A greasy patch flanked by charges is a demanding surface for a small protein to hold. The target here, a DUF488 family protein from Pseudomonadota, presents such a site. Phe94 and Leu98 sit on one helix, with Leu49 and Val47 on a nearby loop, and together they offer an apolar surface. Around it stand Lys36, Asp46, Glu87 and Arg101, whose charges can attract a partner of opposite sign or repel one of like sign. The chemical problem is to cover the apolar centre and satisfy the polar rim at the same time.

The target sequence is: MPREPLIGTFRIGDPGRESDGLRIAATRRPPRGVAKERWTKDGWFDVWLPVIAPSTELLAAHRRLLGEDATWRRFARAYRAEMEKLEPRQTIAFLAHLGQRMRISVGCYCEDEAHCHRSLLRRAIEQRIPGA

The binder is a 78-residue minibinder that meets this site with two helices, and the starting design reads: DDDDDDDDDDEESSLNNEYYRAMLKILKNLKDGGASKRKIKAVAALAMDYFREEPGASPEFYQEAINTFQDIVDDMES

Here is the predicted structure of the unmutated complex.
Amino acid sequence: MPREPLIGTFRIGDPGRESDGLRIAATRRPPRGVAKERWTKDGWFDVWLPVIAPSTELLAAHRRLLGEDATWRRFARAYRAEMEKLEPRQTIAFLAHLGQRMRISVGCYCEDEAHCHRSLLRRAIEQRIPGA
Amino acid sequence: DDDDDDDDDDEESSLNNEYYRAMLKILKNLKDGGASKRKIKAVAALAMDYFREEPGASPEFYQEAINTFQDIVDDMES
Repeated sequence: MPREPLIGTFRIGDPGRESDGLRIAATRRPPRGVAKERWTKDGWFDVWLPVIAPSTELLAAHRRLLGEDATWRRFARAYRAEMEKLEPRQTIAFLAHLGQRMRISVGCYCEDEAHCHRSLLRRAIEQRIPGA
Repeated sequence: DDDDDDDDDDEESSLNNEYYRAMLKILKNLKDGGASKRKIKAVAALAMDYFREEPGASPEFYQEAINTFQDIVDDMES
């Protein structure tokens, strides 16, 4: 049986799993038409943290590149650079502190985890966990 | 030139202040999102634990951070 990662990922809108633990939405916007007090009860997520989402500028640039020679590597490099700014960097450090002591997962609306910033964010958090 | 800023107290306080703001933002978003009181308390306890273990935090800032996190927890139980 393969071992589960220390930090989970999820797609917002999919049913929640108990193994997700604390469910953190790394998105620029919350789901439309969902009252804030229903986010956890209706299985969306526990906390919404736009500070660790890609900027709107980066998302727009990524969409424009999809039909040409856009590469995941260019997006990933830009997203990592955005996450080194002070506030997202400190947020990721605290999430790593949490991840050492409780289950947490980071989520996005995207269907494809492998080409979603949530996979990059998971790795960034894990890299700050000693011995991870 | 007598700019002797090798005193780490201010820099470590600034770093702890930045972590403090990140922790508060997470707790506020958990509360706004309707997360269970159990999850909010767990995160607040880990935030308090982090400050107890962080070397170089000033005693005054440490106590203020702990009191703030405790107030958030107490407000959830009202």

No assay was run: the structures are computed, and every outcome reported here, including each effect on binding, is predicted by a computational model rather than measured.

In the starting design, helix 1 runs across the target from Glu87 and Gln90 to Thr40, with binder Ile26 over target Leu49 and Phe94. Helix 2 places Lys39 beside target Asp46, Val43 over Phe94 and Leu98, and Asp49 near Arg101. Each variant below is compared with the incumbent, the best design so far.

The first variant combines the edits tyrosine 19 to phenylalanine and glutamate 53 to alanine. It ranks level with the incumbent, which stays. Binder Tyr19, on helix 1, lies against target Gln90, and Phe19 does the same. Glu53, near the end of helix 2, gives up a salt bridge with target Arg101 when it becomes alanine. The ring at 19 is retained, which may be why its lost hydroxyl costs little; the missing salt bridge has no visible price in the ranking.

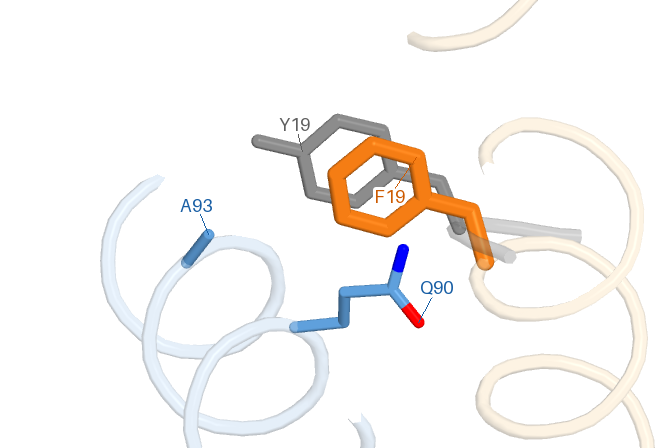
Tyrosine 19 to phenylalanine in close-up, with the old side chain gray, the new one orange, and target Gln90 and Ala93 blue. The close-ups each come from a single predicted structure, whose polar contacts are dashed; some don't hold up in repeat predictions, and the text doesn't count them.

The next variant carries one edit, glutamate 18 to serine, on helix 1. It too ranks about the same, and the incumbent is kept. Glu18 touches target Leu86 and Gln90, whereas the shorter Ser18 reaches only Leu86. The contact given up is probably a minor one, since the model registers no clear change.

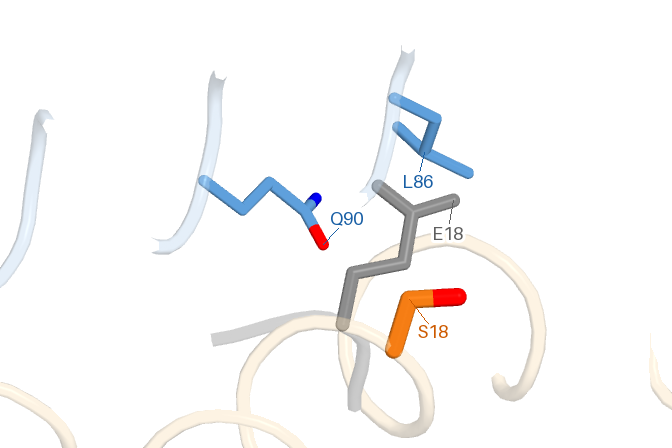
Glutamate 18 to serine beside target Leu86 and Gln90.

Isoleucine 26 to tyrosine is then paired with lysine 39 to arginine. This variant ranks worse and is set aside. On helix 1, Ile26 covers target Leu49 and Phe94; Tyr26 spreads further, onto Val47, Leu95 and Leu98 as well. On helix 2, Arg39 keeps the salt bridge with target Asp46 but loses Lys39's hydrogen bond to the backbone of Gly21. More contacts at 26 do not yield a better prediction, perhaps because a bulky ring is hard to seat there, though the two edits cannot be separated.

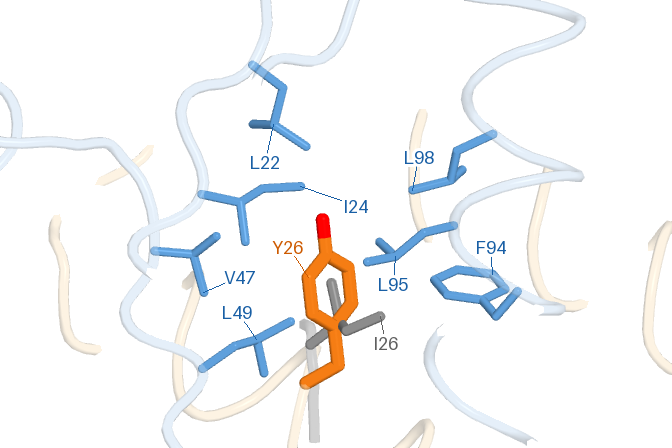
Isoleucine 26 to tyrosine, with target Leu22, Ile24, Val47, Leu49, Phe94, Leu95 and Leu98.

Two alanines grow larger in the following variant: alanine 35 to leucine, in the loop between the helices, and alanine 47 to phenylalanine, on helix 2. The ranking is essentially unchanged, so the incumbent stands. Ala35 has only slight contact with the target, while Leu35 lies on Asp46 and Val47. Phe47 still meets target Phe94, as Ala47 does. The whole binder shifts, however: Lys25 loses its salt bridge with target Glu87, Tyr19 leaves Gln90, and Ile26 leaves Leu49 for Thr91. The added apolar surface may simply be offset by these losses.

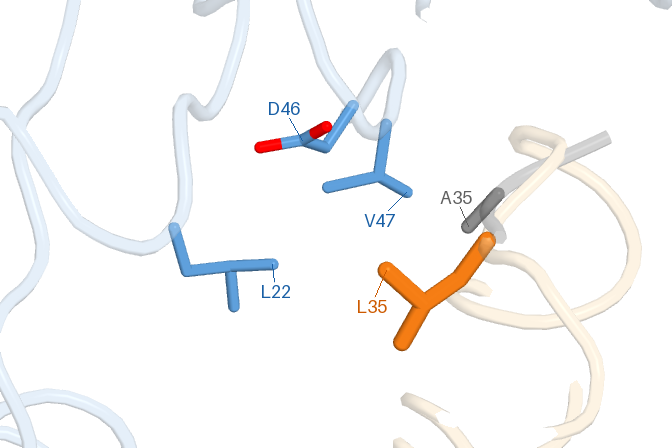
Alanine 35 to leucine near target Leu22, Asp46 and Val47, with the old binder laid onto the new pose.

Valine 43 to leucine, on helix 2, is tested by itself. The variant ranks worse, and the incumbent remains. Val43 rests on target Phe94 and Leu98; with Leu43 the model no longer settles on an arrangement it trusts, so no new contacts can be read. The edit only adds bulk to an apolar side chain, which suggests that space is tight here.

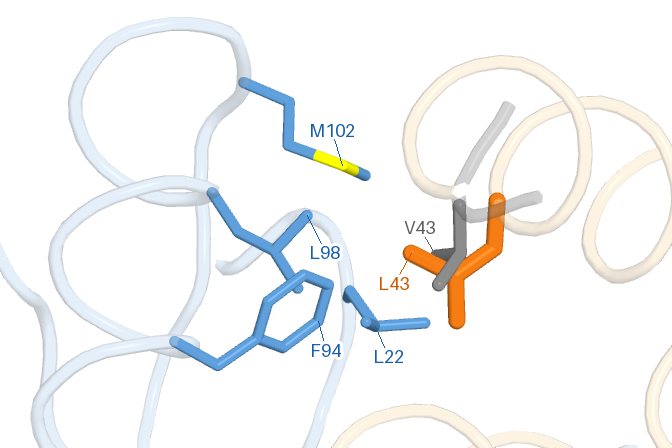
Valine 43 to leucine, with target Leu22, Phe94, Leu98 and Met102.

Lysine 39 to tyrosine and aspartate 49 to arginine, both on helix 2, come next. The variant ranks far worse and is not carried forward. In the incumbent, Lys39 pairs with target Asp46 and Asp49 with target Arg101. Tyr39 has no positive charge to offer, and Arg49 would face a residue of its own charge. The loss of both charge pairs is a likely reason why no trustworthy pose emerges, but the variant does not show which matters more.

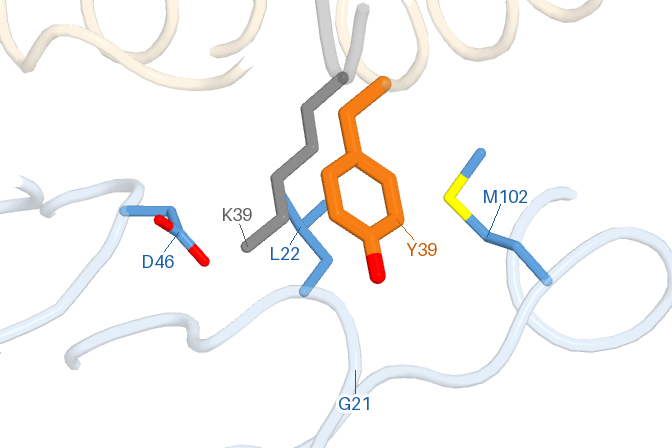
Lysine 39 to tyrosine, with target Gly21, Leu22, Asp46 and Met102.

Alanine 35 to leucine returns, now joined by aspartate 49 to asparagine. This variant is far less likely to bind, by the model, and the incumbent is retained. Leu35 appeared earlier without a drop in rank, though in different company. Asn49 is nearly the size of Asp49 but carries no charge for the salt bridge with target Arg101. That loss may contribute; without a reliable pose, the contacts cannot settle the matter.

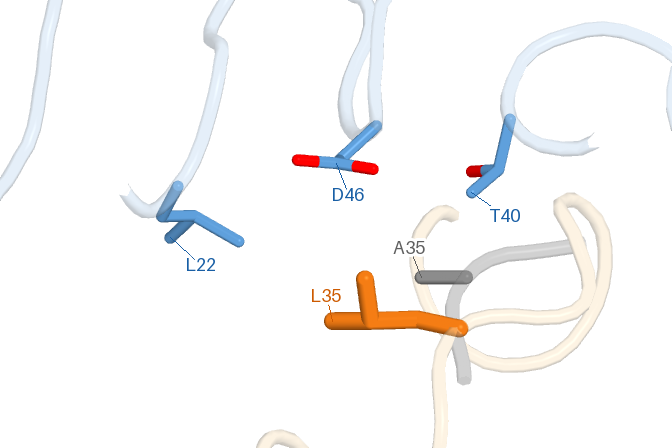
Alanine 35 to leucine, with target Leu22, Thr40 and Asp46.

Glycine 33 to tryptophan, at the end of helix 1, is combined with lysine 39 to glutamate. The result ranks far worse, and the incumbent holds its place. Gly33 sits close to the target, joined to Thr40 through backbone hydrogen bonds, and tryptophan brings the largest of side chains to that spot. Glu39 sets a negative charge where Lys39 had answered target Asp46. Crowding at one position and repulsion at the other are both plausible, and the lack of a dependable pose leaves them unseparated.

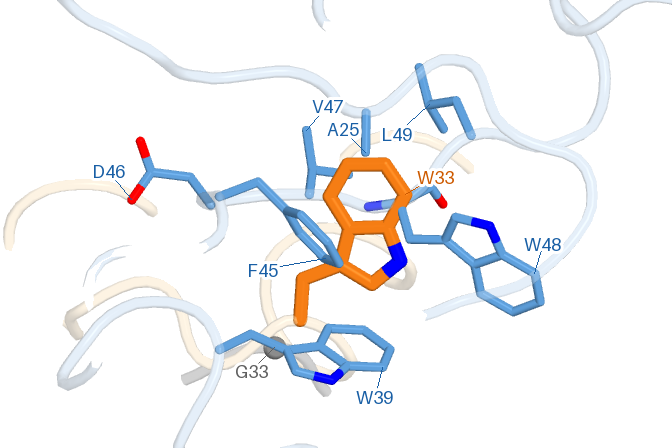
Glycine 33 to tryptophan, the variant laid onto the earlier design's pose, with target Ala25, Trp39, Phe45, Asp46, Val47, Trp48 and Leu49.

Leucine 30 to valine, on helix 1, and leucine 46 to methionine, on helix 2, make up another variant. It ranks worse than the incumbent, which continues. Leu30 touches target Asp46 and Val47, but the shorter Val30 touches only Val47. Met46 keeps its backbone hydrogen bond to His97 and its hold on Leu98 and Arg101, yet loses Met102. Each edit thins the contact a little, which may account for the decline.

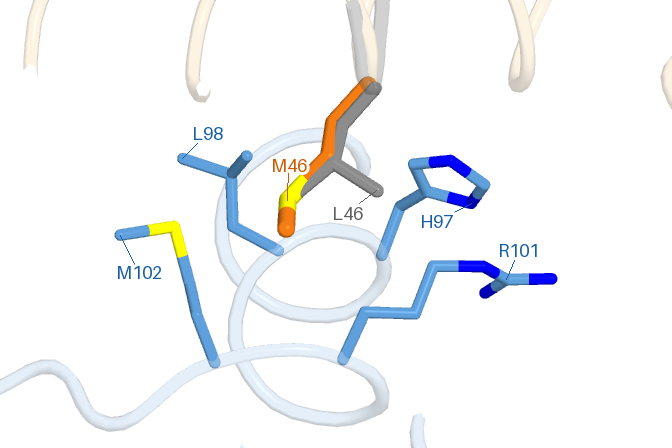
Leucine 46 to methionine, with target His97, Leu98, Arg101 and Met102.

Leucine 46 to methionine is tried again, this time with asparagine 29 to isoleucine on helix 1. The variant falls far behind, and the incumbent stays. Asn29 lies against target Val47 and Leu49, an apolar setting in which isoleucine might seem at home. The model nevertheless finds no pose worth trusting. The earlier contacts do not explain so large a drop, and Met46 may account for part of it.

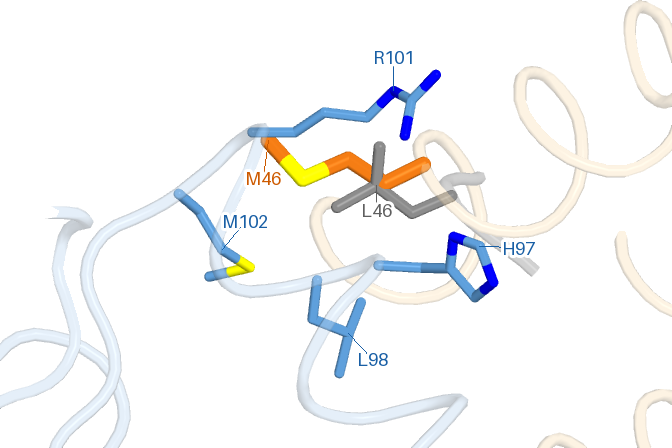
Leucine 46 to methionine in the second pairing, with target His97, Leu98, Arg101 and Met102.

Aspartate 49 to glutamate stands alone as the next edit. It ranks about the same, so the incumbent is unchanged. Glu49 preserves the salt bridge with target Arg101 and also lies against that residue and His97. Elsewhere, Tyr50 gains target Phe94, while Glu18 comes close to the like charge of Glu87. Keeping the negative charge is probably what makes the exchange harmless.

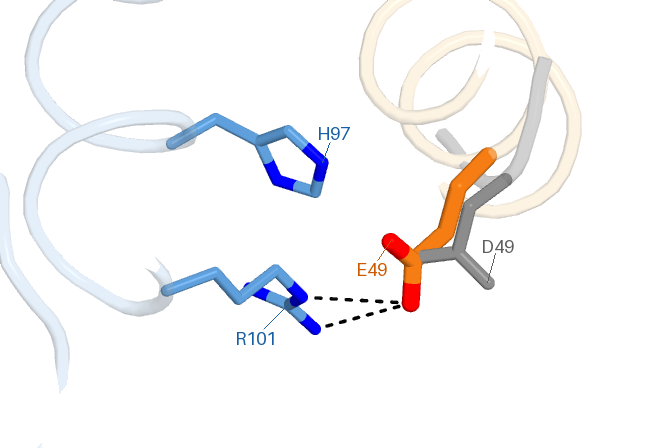
Aspartate 49 to glutamate, with target His97 and Arg101.

Leucine 15 to phenylalanine, near the start of helix 1, is paired with glutamate 53 to aspartate. Again the ranking hardly moves, and the incumbent is kept. Both Leu15 and Phe15 only graze target Gln90, so the larger ring finds little to hold. Asp53 loses the salt bridge with target Arg101, probably because its side chain is shorter, while Tyr50 gains contact with Phe94.

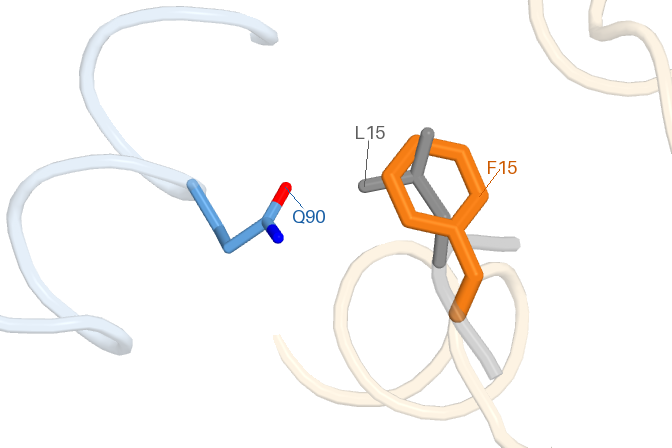
Leucine 15 to phenylalanine beside target Gln90.

Alanine 22 to valine and glycine 33 to alanine, both on helix 1, are introduced together. This variant ranks better and becomes the new incumbent. Ala22 barely meets target Gln90 and Thr91, whereas Val22 rests firmly on both. Ala33 keeps the backbone hydrogen bonds with target Thr40 and adds contact with Trp39; Asn29, meanwhile, loses Val47. Two small additions of apolar surface plausibly help, but the gain belongs to the pair.

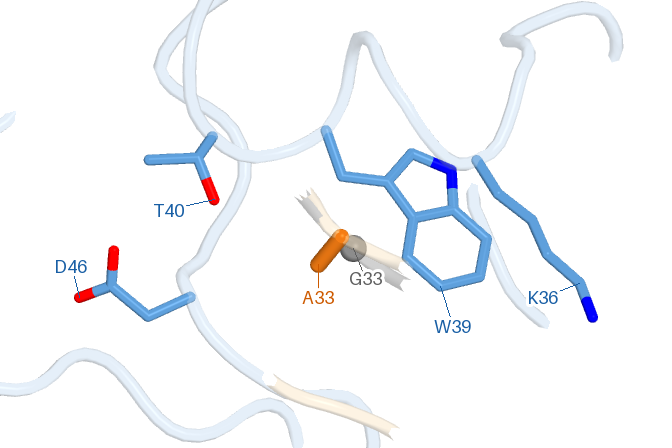
Glycine 33 to alanine, with target Lys36, Trp39, Thr40 and Asp46.

Glutamate 18 to serine is now repeated on this new background. Here the variant ranks better, and it replaces the incumbent. Glu18 lies on target Leu86 but sits near Glu87, which has the same charge. Ser18 exchanges that arrangement for a hydrogen bond to Gln90, although Tyr50 loses its contact with His97. Relief from repulsion is a reasonable explanation. The same edit made no clear difference on the starting design, where Glu18 was not seen close to Glu87, so its value appears to depend on the surroundings.

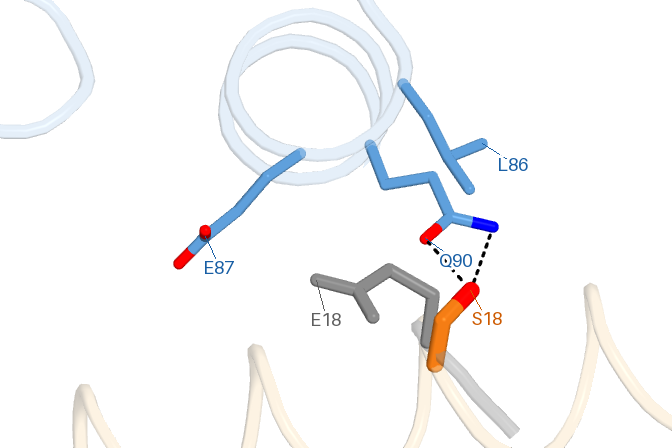
Glutamate 18 to serine once more, with target Leu86, Glu87 and Gln90.

Aspartate 32 to tyrosine, late in helix 1, is joined by alanine 35 to serine in the loop. The variant ranks far worse, leaving the incumbent in place. Asp32 forms a salt bridge with target Lys36 and a backbone hydrogen bond with Glu37; Tyr32 merely lies against Lys36. Ser35 hydrogen-bonds with target Thr40 and Asp46, but Lys39 loses its bond to the backbone of Gly21, and Tyr19 leaves Phe94. The missing charge at 32 is a likely contributor, though Ser35 cannot be cleared.

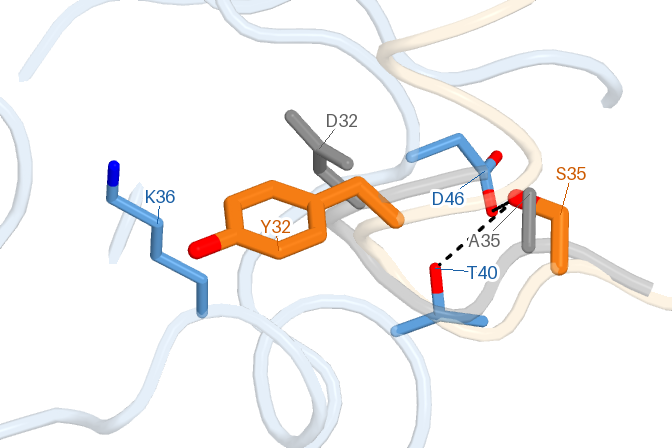
Aspartate 32 to tyrosine and alanine 35 to serine, with target Lys36, Thr40 and Asp46.

On helix 2, leucine 46 to isoleucine accompanies aspartate 49 to glycine. It ranks worse, and the incumbent survives. Ile46 still covers target Leu98, Arg101 and Met102, but the backbone hydrogen bond to His97 is gone. Gly49 has no side chain with which to approach Arg101, though Asp49 was only grazing it in this incumbent. The lost hydrogen bond may weigh most, but the pairing leaves that open.

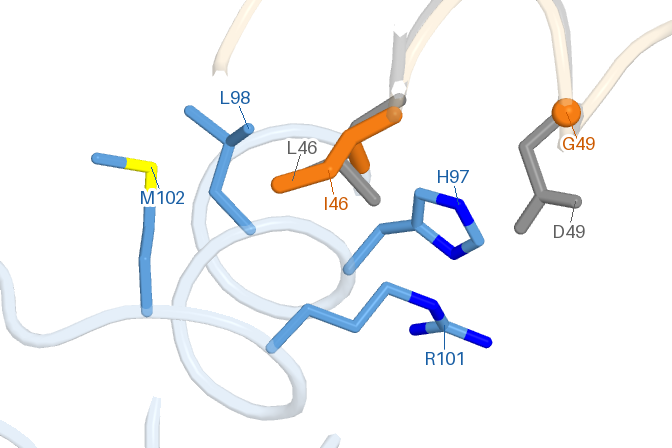
Leucine 46 to isoleucine and aspartate 49 to glycine, with target His97, Leu98, Arg101 and Met102.

Tyrosine 19 to aspartate is combined with aspartate 49 to asparagine. This variant is less likely to bind, by the model, and the incumbent stays. Tyr19 spans target Gln90 and Phe94, while Asp19 keeps only Gln90, to which it hydrogen-bonds. Asn49 gains a hydrogen bond to His97, and Tyr50 touches both His97 and Phe94. These gains do not rescue the ranking, perhaps because a small charged group cannot replace an aromatic ring against Phe94.

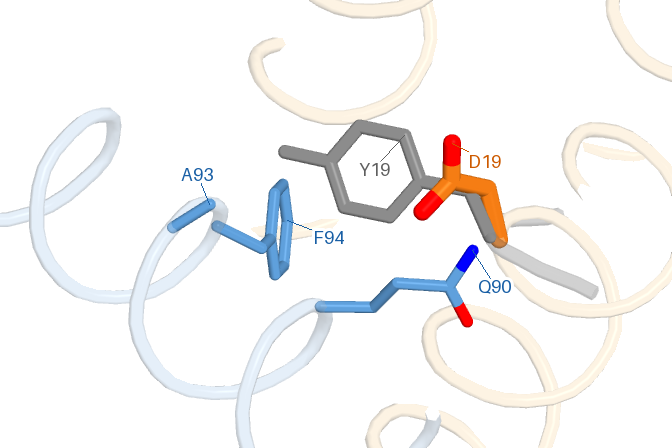
Tyrosine 19 to aspartate, with target Gln90, Ala93 and Phe94.

Isoleucine 26 to valine, on helix 1, and glutamate 53 to threonine, on helix 2, form the next pair. The variant ranks better and becomes the incumbent. Val26 holds the same two target residues as Ile26, Leu49 and Phe94, with a smaller side chain. Position 53 makes no steady contact before or after, and Tyr19 gains Ala93. A slimmer residue at 26 may fit a little more easily, but the contacts hardly explain the gain and do not divide it between the edits.

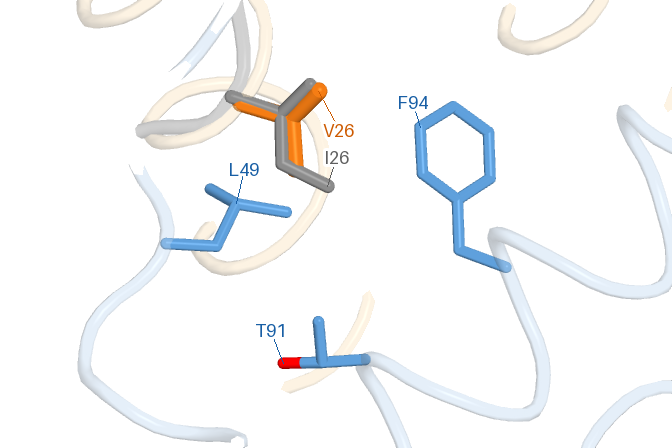
Isoleucine 26 to valine, with target Leu49, Thr91 and Phe94.

Asparagine 29 to phenylalanine, with aspartate 49 to glutamate, follows. It ranks far worse, so the incumbent is retained. In this incumbent Asn29 hydrogen-bonds to the backbone of target Trp48, which phenylalanine's side chain cannot do. Glu49 was harmless alone on the starting design, so suspicion falls mainly on Phe29, but the model offers no secure pose to confirm it.

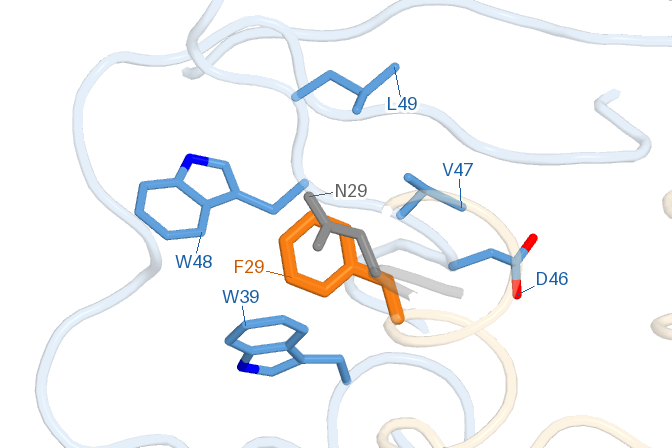
Asparagine 29 to phenylalanine, with target Trp39, Asp46, Val47, Trp48 and Leu49.

The best design overall is therefore the variant carrying Val26 and Thr53, together with the earlier Ser18, Val22 and Ala33. It ranks far better than the starting design, and its predicted interface is confident. Its sequence is: DDDDDDDDDDEESSLNNSYYRVMLKVLKNLKDAGASKRKIKAVAALAMDYFRTEPGASPEFYQEAINTFQDIVDDMES

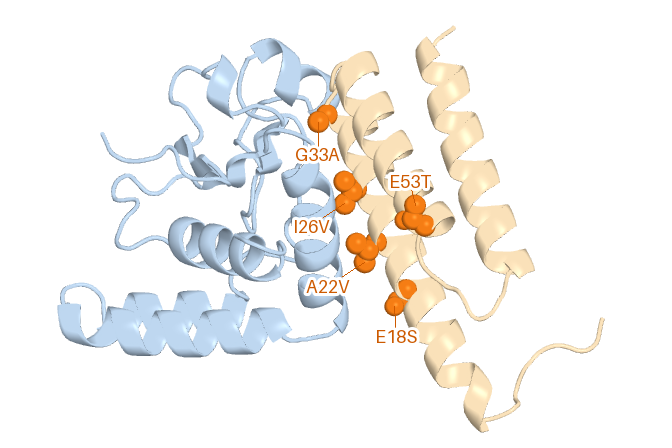
The whole final complex, with the target pale blue, the binder pale orange, and the side chains that differ from the start shown as orange spheres.

Taken together, the predictions favor a closely fitted apolar centre. Valine suits position 43, where leucine alone ranks worse, and valine at 26 belongs to an improved pair, while tyrosine there belongs to a poorer one. Leucine is favored at 46, since methionine and isoleucine appear only in losing pairs, and leucine at 30 has similar but thinner support. An aromatic residue at 19 serves target Gln90 and Phe94. Valine at 22 and alanine at 33 are favored as a pair; tryptophan at 33 is best avoided.

Around this centre, the predictions favor lysine at 39 for target Asp46, aspartate at 32 for Lys36, and a negative charge at 49, where aspartate and glutamate rank alike on the starting design. The replacements that abandon these charges all fare worse, though always alongside a second edit. Asparagine at 29 should stay polar, as both apolar replacements rank far worse in their pairs. At 18, a small polar serine avoids crowding target Glu87 with like charge, a benefit seen only on the improved background. Position 53 tolerates several side chains and seems to carry little of the interface. What this target appears to want, then, is modest apolar side chains at the centre, opposite charges at the rim, and no added bulk where the helices already lie close.